Reading substitutions in a minibinder for a UPAR/Ly6 domain-containing protein

The target is a UPAR/Ly6 domain-containing protein from Engystomops pustulosus.

Target sequence: MDAALDCYECHAVNNTTCQPIVTQCSPGEQCISMNEDFTHRNESFPSMLKGCSRGLPCGTMPYAKNNYGIYFLMSLKCCNEDLCNNQTYEKPEPKEPSGISCMSCFKPDTVEGCDSDEKIQCYDKKDKCYRFSGIVMRPDQKVVNYSVRGCASGLLCRSDLGQLIGAKVLNTTSFNCTDPTQPPSETDKEGTN

Starting binder: NRRSELYELKQEFYRELLKIGTDDEAREVMKEMIRAIRASPDADISEIRSQFREVLDEFKKKR

A model of the two together, with the target as the first chain:
């Protein structure tokens, strides 16, 4: 693993194909394929990136979703041989819900935020409730004002939406992630020690 | 510098392979050349270019 790998390198926005070049990575890096599905209601925009891993979290699936058809889902797959990242685009697959829930809302054409009584289940108990309002360039290059809430992976929260390879955040009015509010539990009902 | 010249040579060679063969065929030939370059870290750039041309010629003949 000390020898530097040669990997495919390319970046396609709103496209399922890209013409790669060959690049040499740093010693210890893997080749990576990243597939992104950015969805706005009935429109889905695939994007992909191939390259050197460069410390990216191999084998993860960063996401943010709600139940109003506004979601982002990405898979990061790494491999350890020269030019191994030659896969065609594969739409990232959703996971099974975990049972924890977050408020879910969407309000178009505003950055003032949104609220609702609706909830959506997250994929993992360690996921976060996110809220975002701001200006986004969609992978089809349309610029939209978004106000959304839903579930997001903790990794996406820590990177301040840094995982996007197709969509681009042009301006953030507000963004934060919080832990879901737990209902009363056995610890809250503790009658004895 | 050597690294920059190798980078450009690899791009040129890969692009030429793709004009002749399928993506899979070009990939396999490219992997072999990468291994050869790695095995000869002191090889002269002109020597490597000569090897690329020979491999490219043989690849054309198989087509």
């Amino acid at each position: 693993m000390d020898a530097a790998l040669d990997c495919y390198e390319c970046h396609a926005v709103n496209n399922t194909t890209c013409q790669p070049i060959v690049t040499q990575c740093s010693p210890g890096e893997q080749c990576i394929s990243m597939n992104e599905d950015f969805t706005h209601r009935n429109e889905s925009f695939p994007s992909m990136l191939k390259g050197c891993s460069r410390g990216l979290p191999c084998g993860t699936m960063p996401y943010a979703k709600n139940n109003y058809g506004i979601y982002f889902l990405m898979s990061l797959k790494c491999c350890n041989e020269d030019l191994c990242n030659n896969q065609t685009y594969e739409k990232p697959e959703p996971k099974e819900p975990s049972g924890i829930s977050c408020m879910s809302c969407f309000k178009p054409d505003t950055v003032e935020g949104c609220d609702s009584d609706e909830k959506i289940q997250c994929y993992d108990k360690k996921d976060k409730c996110y809220r975002f309002s701001g200006i986004v360039m969609r992978p089809d290059q349309k610029v939209v004002n978004y106000s959304v809430r839903g579930c997001a992976s903790g990794l996406l929260c820590r990177s301040d939406l840094g995982q996007l390879i197709g969509a681009k955040v042009l301006n953030t009015t507000s963004f934060n992630c919080t832990d879901p509010t737990q209902p009363p539990s056995e610890t809250d009902k503790e009658g004895t020690n | 510098n050597r690294r920059s010249e190798l980078y450009e040579l690899k791009q040129e060679f890969y692009r030429e392979l793709l004009k002749i063969g399928t993506d899979d065929e070009a990939r396999e030939v490219m992997k072999e050349m990468i291994r050869a370059i790695r095995a000869s870290p002191d090889a002269d750039i002109s020597e490597i270019r000569s090897q690329f041309r020979e491999v490219l010629d043989e690849f054309k003949k198989k087509r």

All structures and binding effects here are computed predictions; none come from measurements.

Problem. The starting binder is the first template, meaning the best design so far. What does changing its glutamine 11 to serine and valine 29 to isoleucine do to predicted binding?

Solution. It weakens predicted binding greatly. In helix 1, the binder's Gln11 rests against target Val22 and hydrogen bonds to its backbone, whereas the shorter serine only grazes target Ile21 and Val22. Position 29, in helix 2, makes no lasting contact either way. Lost reach is a plausible cause, but the substitutions are not separated.

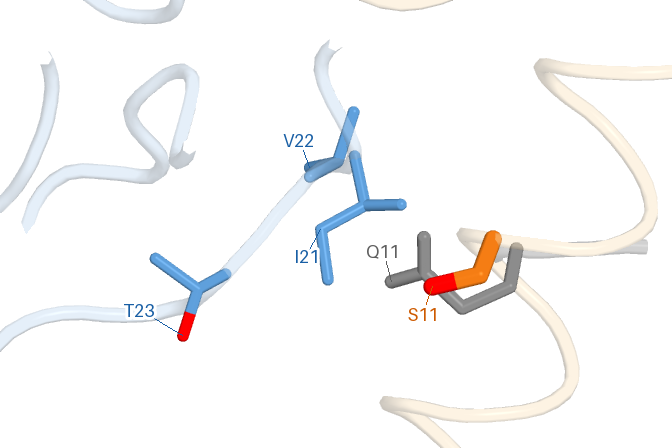
Glutamine 11 to serine near target Ile21, Val22 and Thr23, with the old side chain gray, the new one orange and target residues blue. Each close-up shows one of several predicted models, with close polar atoms joined by dashes; the text follows the consensus of the predictions, so the two can differ.

Problem. How does the isoleucine 37 to glutamate mutant compare with the template in predicted affinity?

Solution. It matches the template closely and is not kept. Ile37, in helix 2, has no stable target contact. Glutamate brings a negative charge near target Asp6, while binder Arg38 gains a salt bridge to that aspartate and binder Tyr7 meets target Ile21. These gains may offset the repulsion.

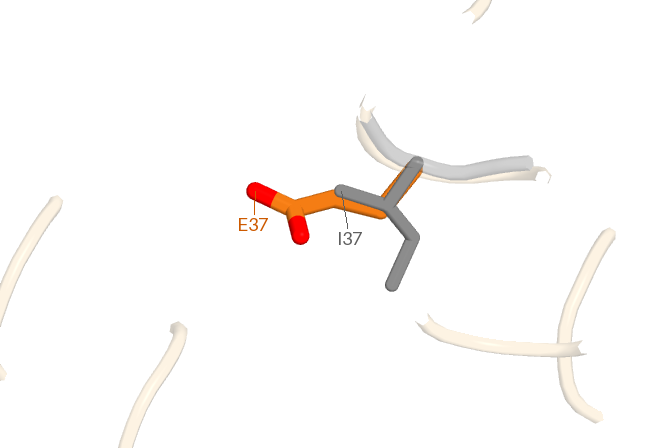
Isoleucine 37 to glutamate, with no target residue close enough to draw.

Problem. What would you expect from changing leucine 18 to glycine?

Solution. Expect weaker binding. Neither residue at this helix 1 position touches the target consistently, so contacts do not explain the loss. Glycine's flexibility may destabilize the helix.

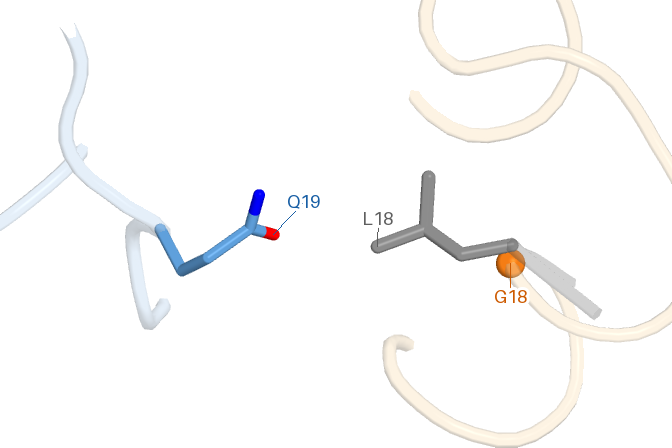
Leucine 18 to glycine near target Gln19.

Problem. True or false: changing glutamine 11 to tryptophan and arginine 27 to isoleucine weakens predicted binding.

Solution. True, and severely; the mutant has no reliable bound arrangement. In helix 2, the binder's Arg27 lies against target Tyr8, Leu83 and Asn86 and hydrogen bonds to the Leu83 backbone. Isoleucine's side chain cannot make that bond, and tryptophan may be too bulky beside target Val22. Either could be responsible.

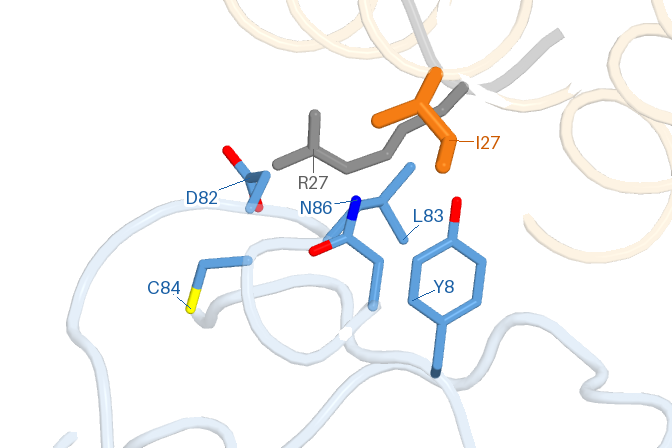
Arginine 27 to isoleucine near target Tyr8, Leu83 and Asn86.

Problem. Is the tyrosine 14 to leucine mutant predicted to improve on the template?

Solution. Yes, it is an improvement and becomes the template. The binder's Tyr14, in helix 1, contacts target Tyr8 and Val22 and hydrogen bonds to Tyr8. Leucine only brushes these residues and target Pro20 and Ile21. However, binder Tyr7 trades target Thr23 for Ile21, binder Gln11 also reaches Ile21, and binder Lys10 meets target Val22. Removing the ring may let the helix settle better along this strand.

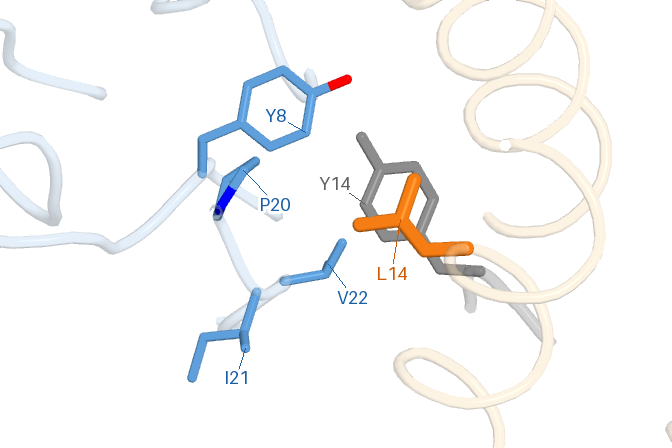
Tyrosine 14 to leucine near target Tyr8, Pro20, Ile21 and Val22.

Problem. Claim: the isoleucine 34 to tyrosine mutant is predicted to bind better than the template. Agree or disagree?

Solution. Disagree; it is predicted to bind far worse, and its placement is uncertain. The binder's Ile34, in helix 2, sits against target Asp6 and Leu83. A compact hydrocarbon suits the leucine surface, and a long aromatic side chain probably does not fit.

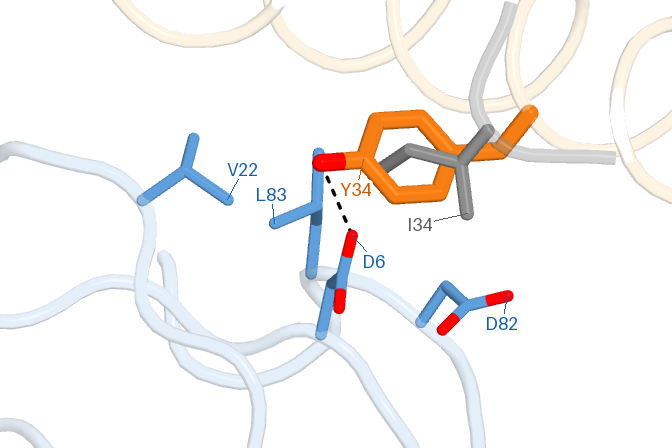
Isoleucine 34 to tyrosine near target Asp6, Val22, Asp82 and Leu83.

Problem. What does changing methionine 30 to arginine do to predicted binding?

Solution. It weakens it sharply, leaving no trustworthy model of the complex. The binder's Met30, in helix 2, leans on target Leu83. Arginine likely puts a charge where a nonpolar side chain fits better.

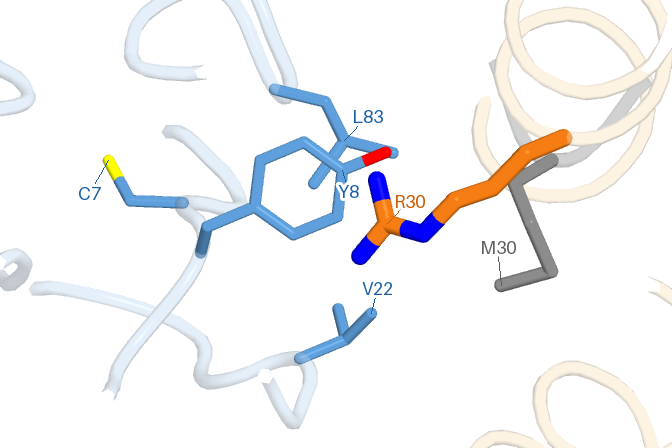
Methionine 30 to arginine, laid onto the earlier design's pose, near target Tyr8, Val22 and Leu83.

Problem. How does a mutant changing lysine 10 to serine and alanine 39 to serine compare with the template?

Solution. Its predicted affinity falls far short, and its position on the target is unresolved. The binder's Lys10, in helix 1, forms a salt bridge with target Asp6 and touches target Val22. Serine has neither the charge nor the length for this. Ala39, in helix 2, makes no regular contact, so losing lysine is the likelier cause, though this is not isolated.

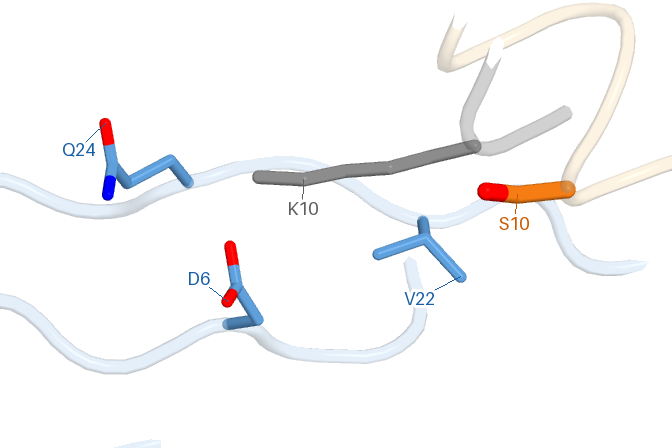
Lysine 10 to serine near target Asp6, Val22 and Gln24.

Problem. What would you expect from changing leucine 14 to phenylalanine and lysine 31 to histidine?

Solution. Expect much weaker binding, with no dependable docking arrangement. Phenylalanine restores a ring where leucine lightly touches target Tyr8 and Pro20 through Val22. In helix 2, histidine replaces a flexible lysine that lies against target Leu83. Either ring could fit poorly.

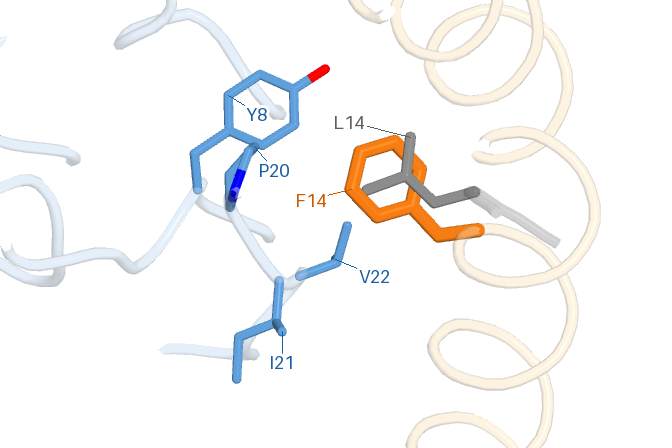
Leucine 14 to phenylalanine near target Tyr8, Pro20, Ile21 and Val22.

Problem. True or false: changing glutamine 11 to aspartate and isoleucine 34 to methionine weakens predicted binding.

Solution. True, by a large margin, and the mutant cannot be placed with confidence. Aspartate lacks the amide that can donate a hydrogen bond to the target's Val22 backbone, and it puts a charge beside nonpolar target Ile21. Methionine changes the shape presented to target Asp6 and Leu83. The blame cannot be divided.

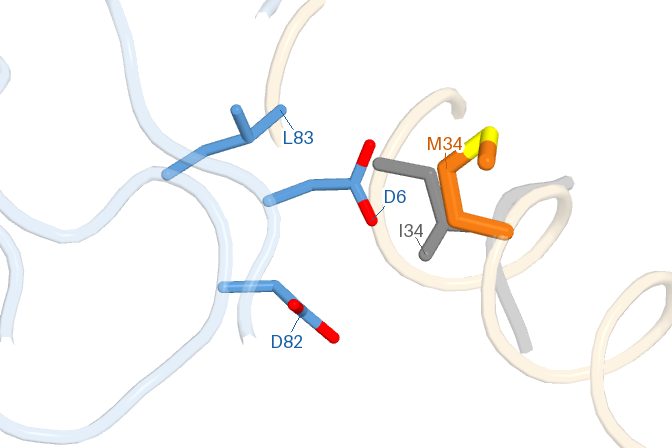
Isoleucine 34 to methionine, laid onto the earlier design's pose, near target Asp6, Asp82 and Leu83.

Problem. Would the lysine 10 to arginine mutant be an improvement on the template?

Solution. No, it is a predicted step backward. Arginine keeps the salt bridge to target Asp6 but loses the contact with target Val22. Binder Tyr7 also leaves target Ile21, and binder Gln11 stops packing against Val22. Charge alone seems insufficient here; arginine's broader tip may disturb its neighbors.

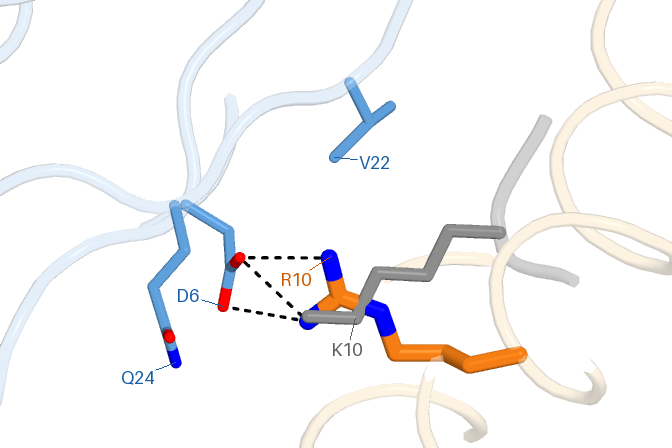
Lysine 10 to arginine near target Asp6, Val22 and Gln24.

Problem. Claim: changing arginine 38 to valine gives a better binder than the template. Agree or disagree?

Solution. Disagree; predicted binding is far worse, and no convincing complex emerges. In helix 2, the binder's Arg38 forms salt bridges with target Asp6 and Asp82 and hydrogen bonds to the target's Ala4 backbone. Valine's short, uncharged side chain can do none of this, which probably explains the loss.

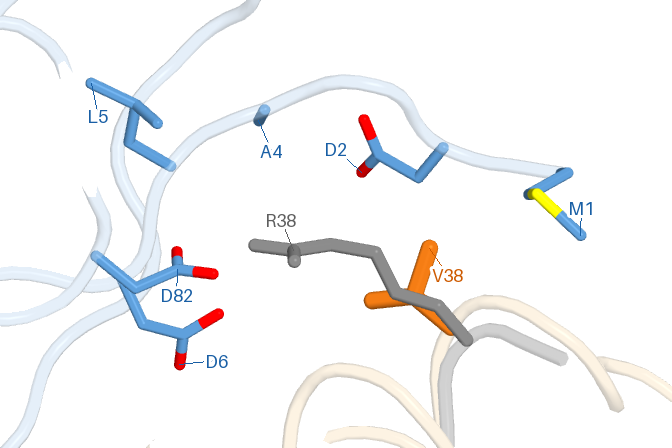
Arginine 38 to valine, laid onto the earlier design's pose, near target Ala4, Asp6 and Asp82.

Problem. What does changing glutamine 11 to asparagine and arginine 38 to lysine do to predicted binding?

Solution. It strengthens it, and this mutant becomes the template. Asn11 preserves the contacts with target Ile21 and Val22, including the backbone hydrogen bond. Lys38 preserves the bonds to target Ala4, Asp6 and Asp82. Binder Tyr7 regains target Thr23, while binder Lys10 leaves target Val22. The same chemistry on shorter side chains may fit more snugly, but neither substitution can claim the credit alone.

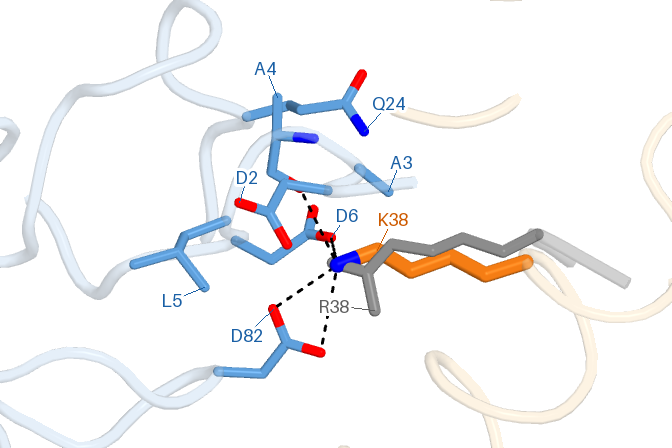
Arginine 38 to lysine near target Ala4, Asp6 and Asp82.

Problem. How does the phenylalanine 59 to tyrosine mutant compare with the template in predicted affinity?

Solution. It falls well short. Position 59, in helix 3, stays off the target, yet helix 1's contacts change. Binder Tyr7 exchanges target Ile21 and Thr23 for Gln24, and binder Asn11 loses Ile21. Binder Leu14 and Leu18 pick up target Val22 and Ile21, respectively. The added hydroxyl may disturb how the helices pack together.

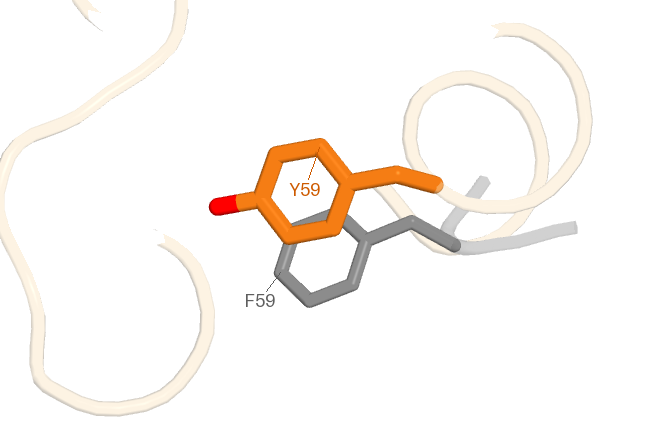
Phenylalanine 59 to tyrosine, with no target residue close enough to draw.

Problem. What would you expect from changing arginine 3 to tyrosine and lysine 38 to arginine?

Solution. Expect roughly unchanged binding, so the template stays. In helix 1, Tyr3 keeps Arg3's hydrogen bond to the target's Gln24 backbone and also rests against that residue. Arg38 makes the same bonds as lysine. Either positive residue seems workable at 38, although opposing effects of the substitutions could cancel.

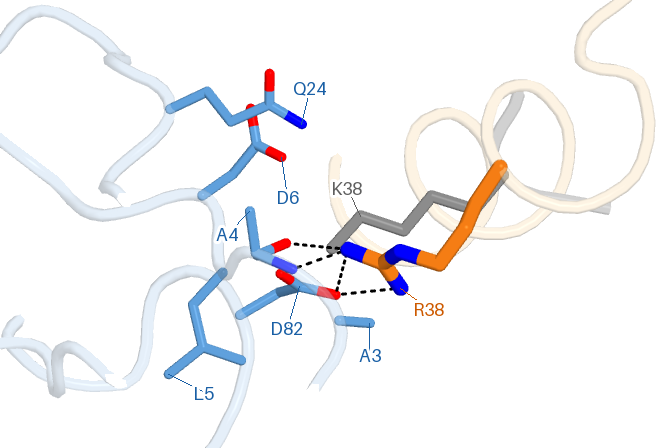
Lysine 38 to arginine near target Ala4, Asp6 and Asp82.

Problem. True or false: changing leucine 14 to arginine and methionine 30 to leucine weakens predicted binding.

Solution. False; it barely shifts, and the mutant is not kept. Arg14 gives up leucine's contact with target Ile21 but lies against target Tyr8 and hydrogen bonds to the target's Pro20 backbone. Leu30 sits against target Leu83, which methionine only skims in this template. Binder Tyr7 and Lys10 add packing against target Val22 and Asp6, respectively. A flexible, charged residue thus seems tolerable at 14, at least alongside Leu30.

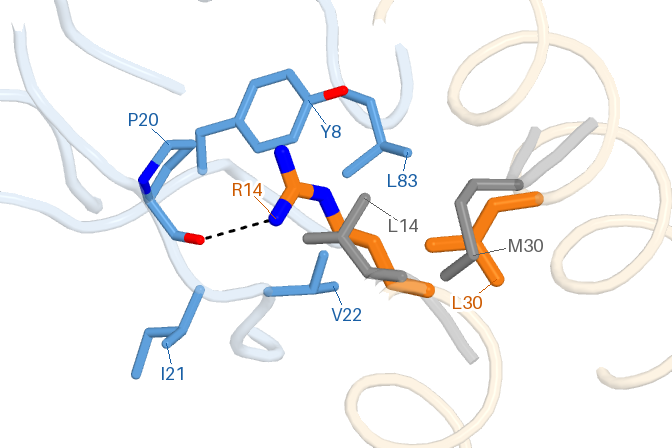
Leucine 14 to arginine and methionine 30 to leucine near target Tyr8, Pro20, Ile21 and Leu83.

Problem. Is the leucine 18 to threonine mutant predicted to improve on the template?

Solution. No, it is a large step backward, and the binder shifts on the target. Leu18 has no persistent contact, while threonine grazes target Pro20 and Val22. Binder Tyr7 loses target Ile21 and Thr23, and binder Asn11 loses Ile21. New contacts from binder Leu14, Thr22 and Met30 to target Val22, Pro20 and Tyr8, respectively, apparently do not compensate. Like glycine, threonine favors helices less than leucine does, suggesting a structural role for Leu18.

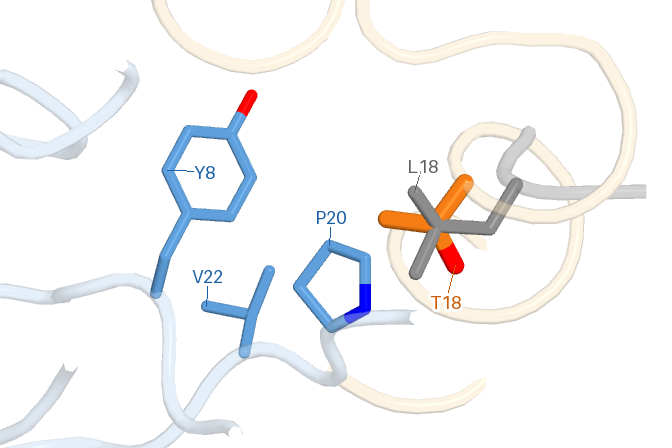
Leucine 18 to threonine, with the old binder laid onto the new pose, near target Tyr8, Pro20 and Val22.

Problem. Claim: the asparagine 11 to serine mutant is predicted to bind better than the template. Agree or disagree?

Solution. Disagree; it is predicted to bind worse. Serine keeps the contact with target Ile21 and the hydrogen bond to the target's Val22 backbone, but no longer packs against Val22. Binder Tyr7 and Lys10 now touch that valine, and binder Leu14 meets target Tyr8. The hydrogen bond alone seems insufficient without the amide's extra bulk.

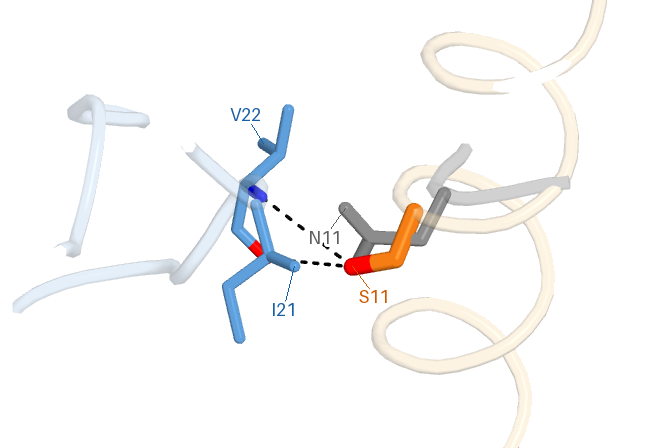
Asparagine 11 to serine near target Ile21 and Val22.

The best design carries tyrosine 14 to leucine, glutamine 11 to asparagine and arginine 38 to lysine. It is predicted to bind far better than the starting binder, with a confidently modelled interface.

Final binder: NRRSELYELKNEFLRELLKIGTDDEAREVMKEMIRAIKASPDADISEIRSQFREVLDEFKKKR

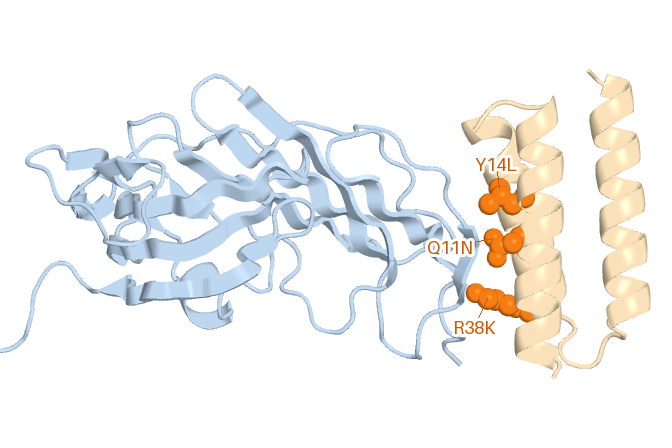
The final complex, with the target pale blue, the binder pale orange and side chains that differ from the start as orange spheres.

Along the target's Ile21 to Thr23 strand, the predictions favor binder Tyr7 for packing, a small amide at 11 for the backbone hydrogen bond, and leucine over tyrosine at 14. The target's acidic patch calls for positive side chains: lysine at 10 for Asp6, and lysine or arginine at 38 for Asp6 and Asp82. Around target Leu83, the favored design keeps binder Arg27 and Lys31, a nonpolar residue at 30 and isoleucine at 34, though 27 and 31 are never varied alone.

The predictions argue against serine at 11, arginine at 10 or 30, tyrosine at 34 and loss of the charge at 38. They also favor keeping binder Leu18 and Phe59, which seem to support the interface without touching the target.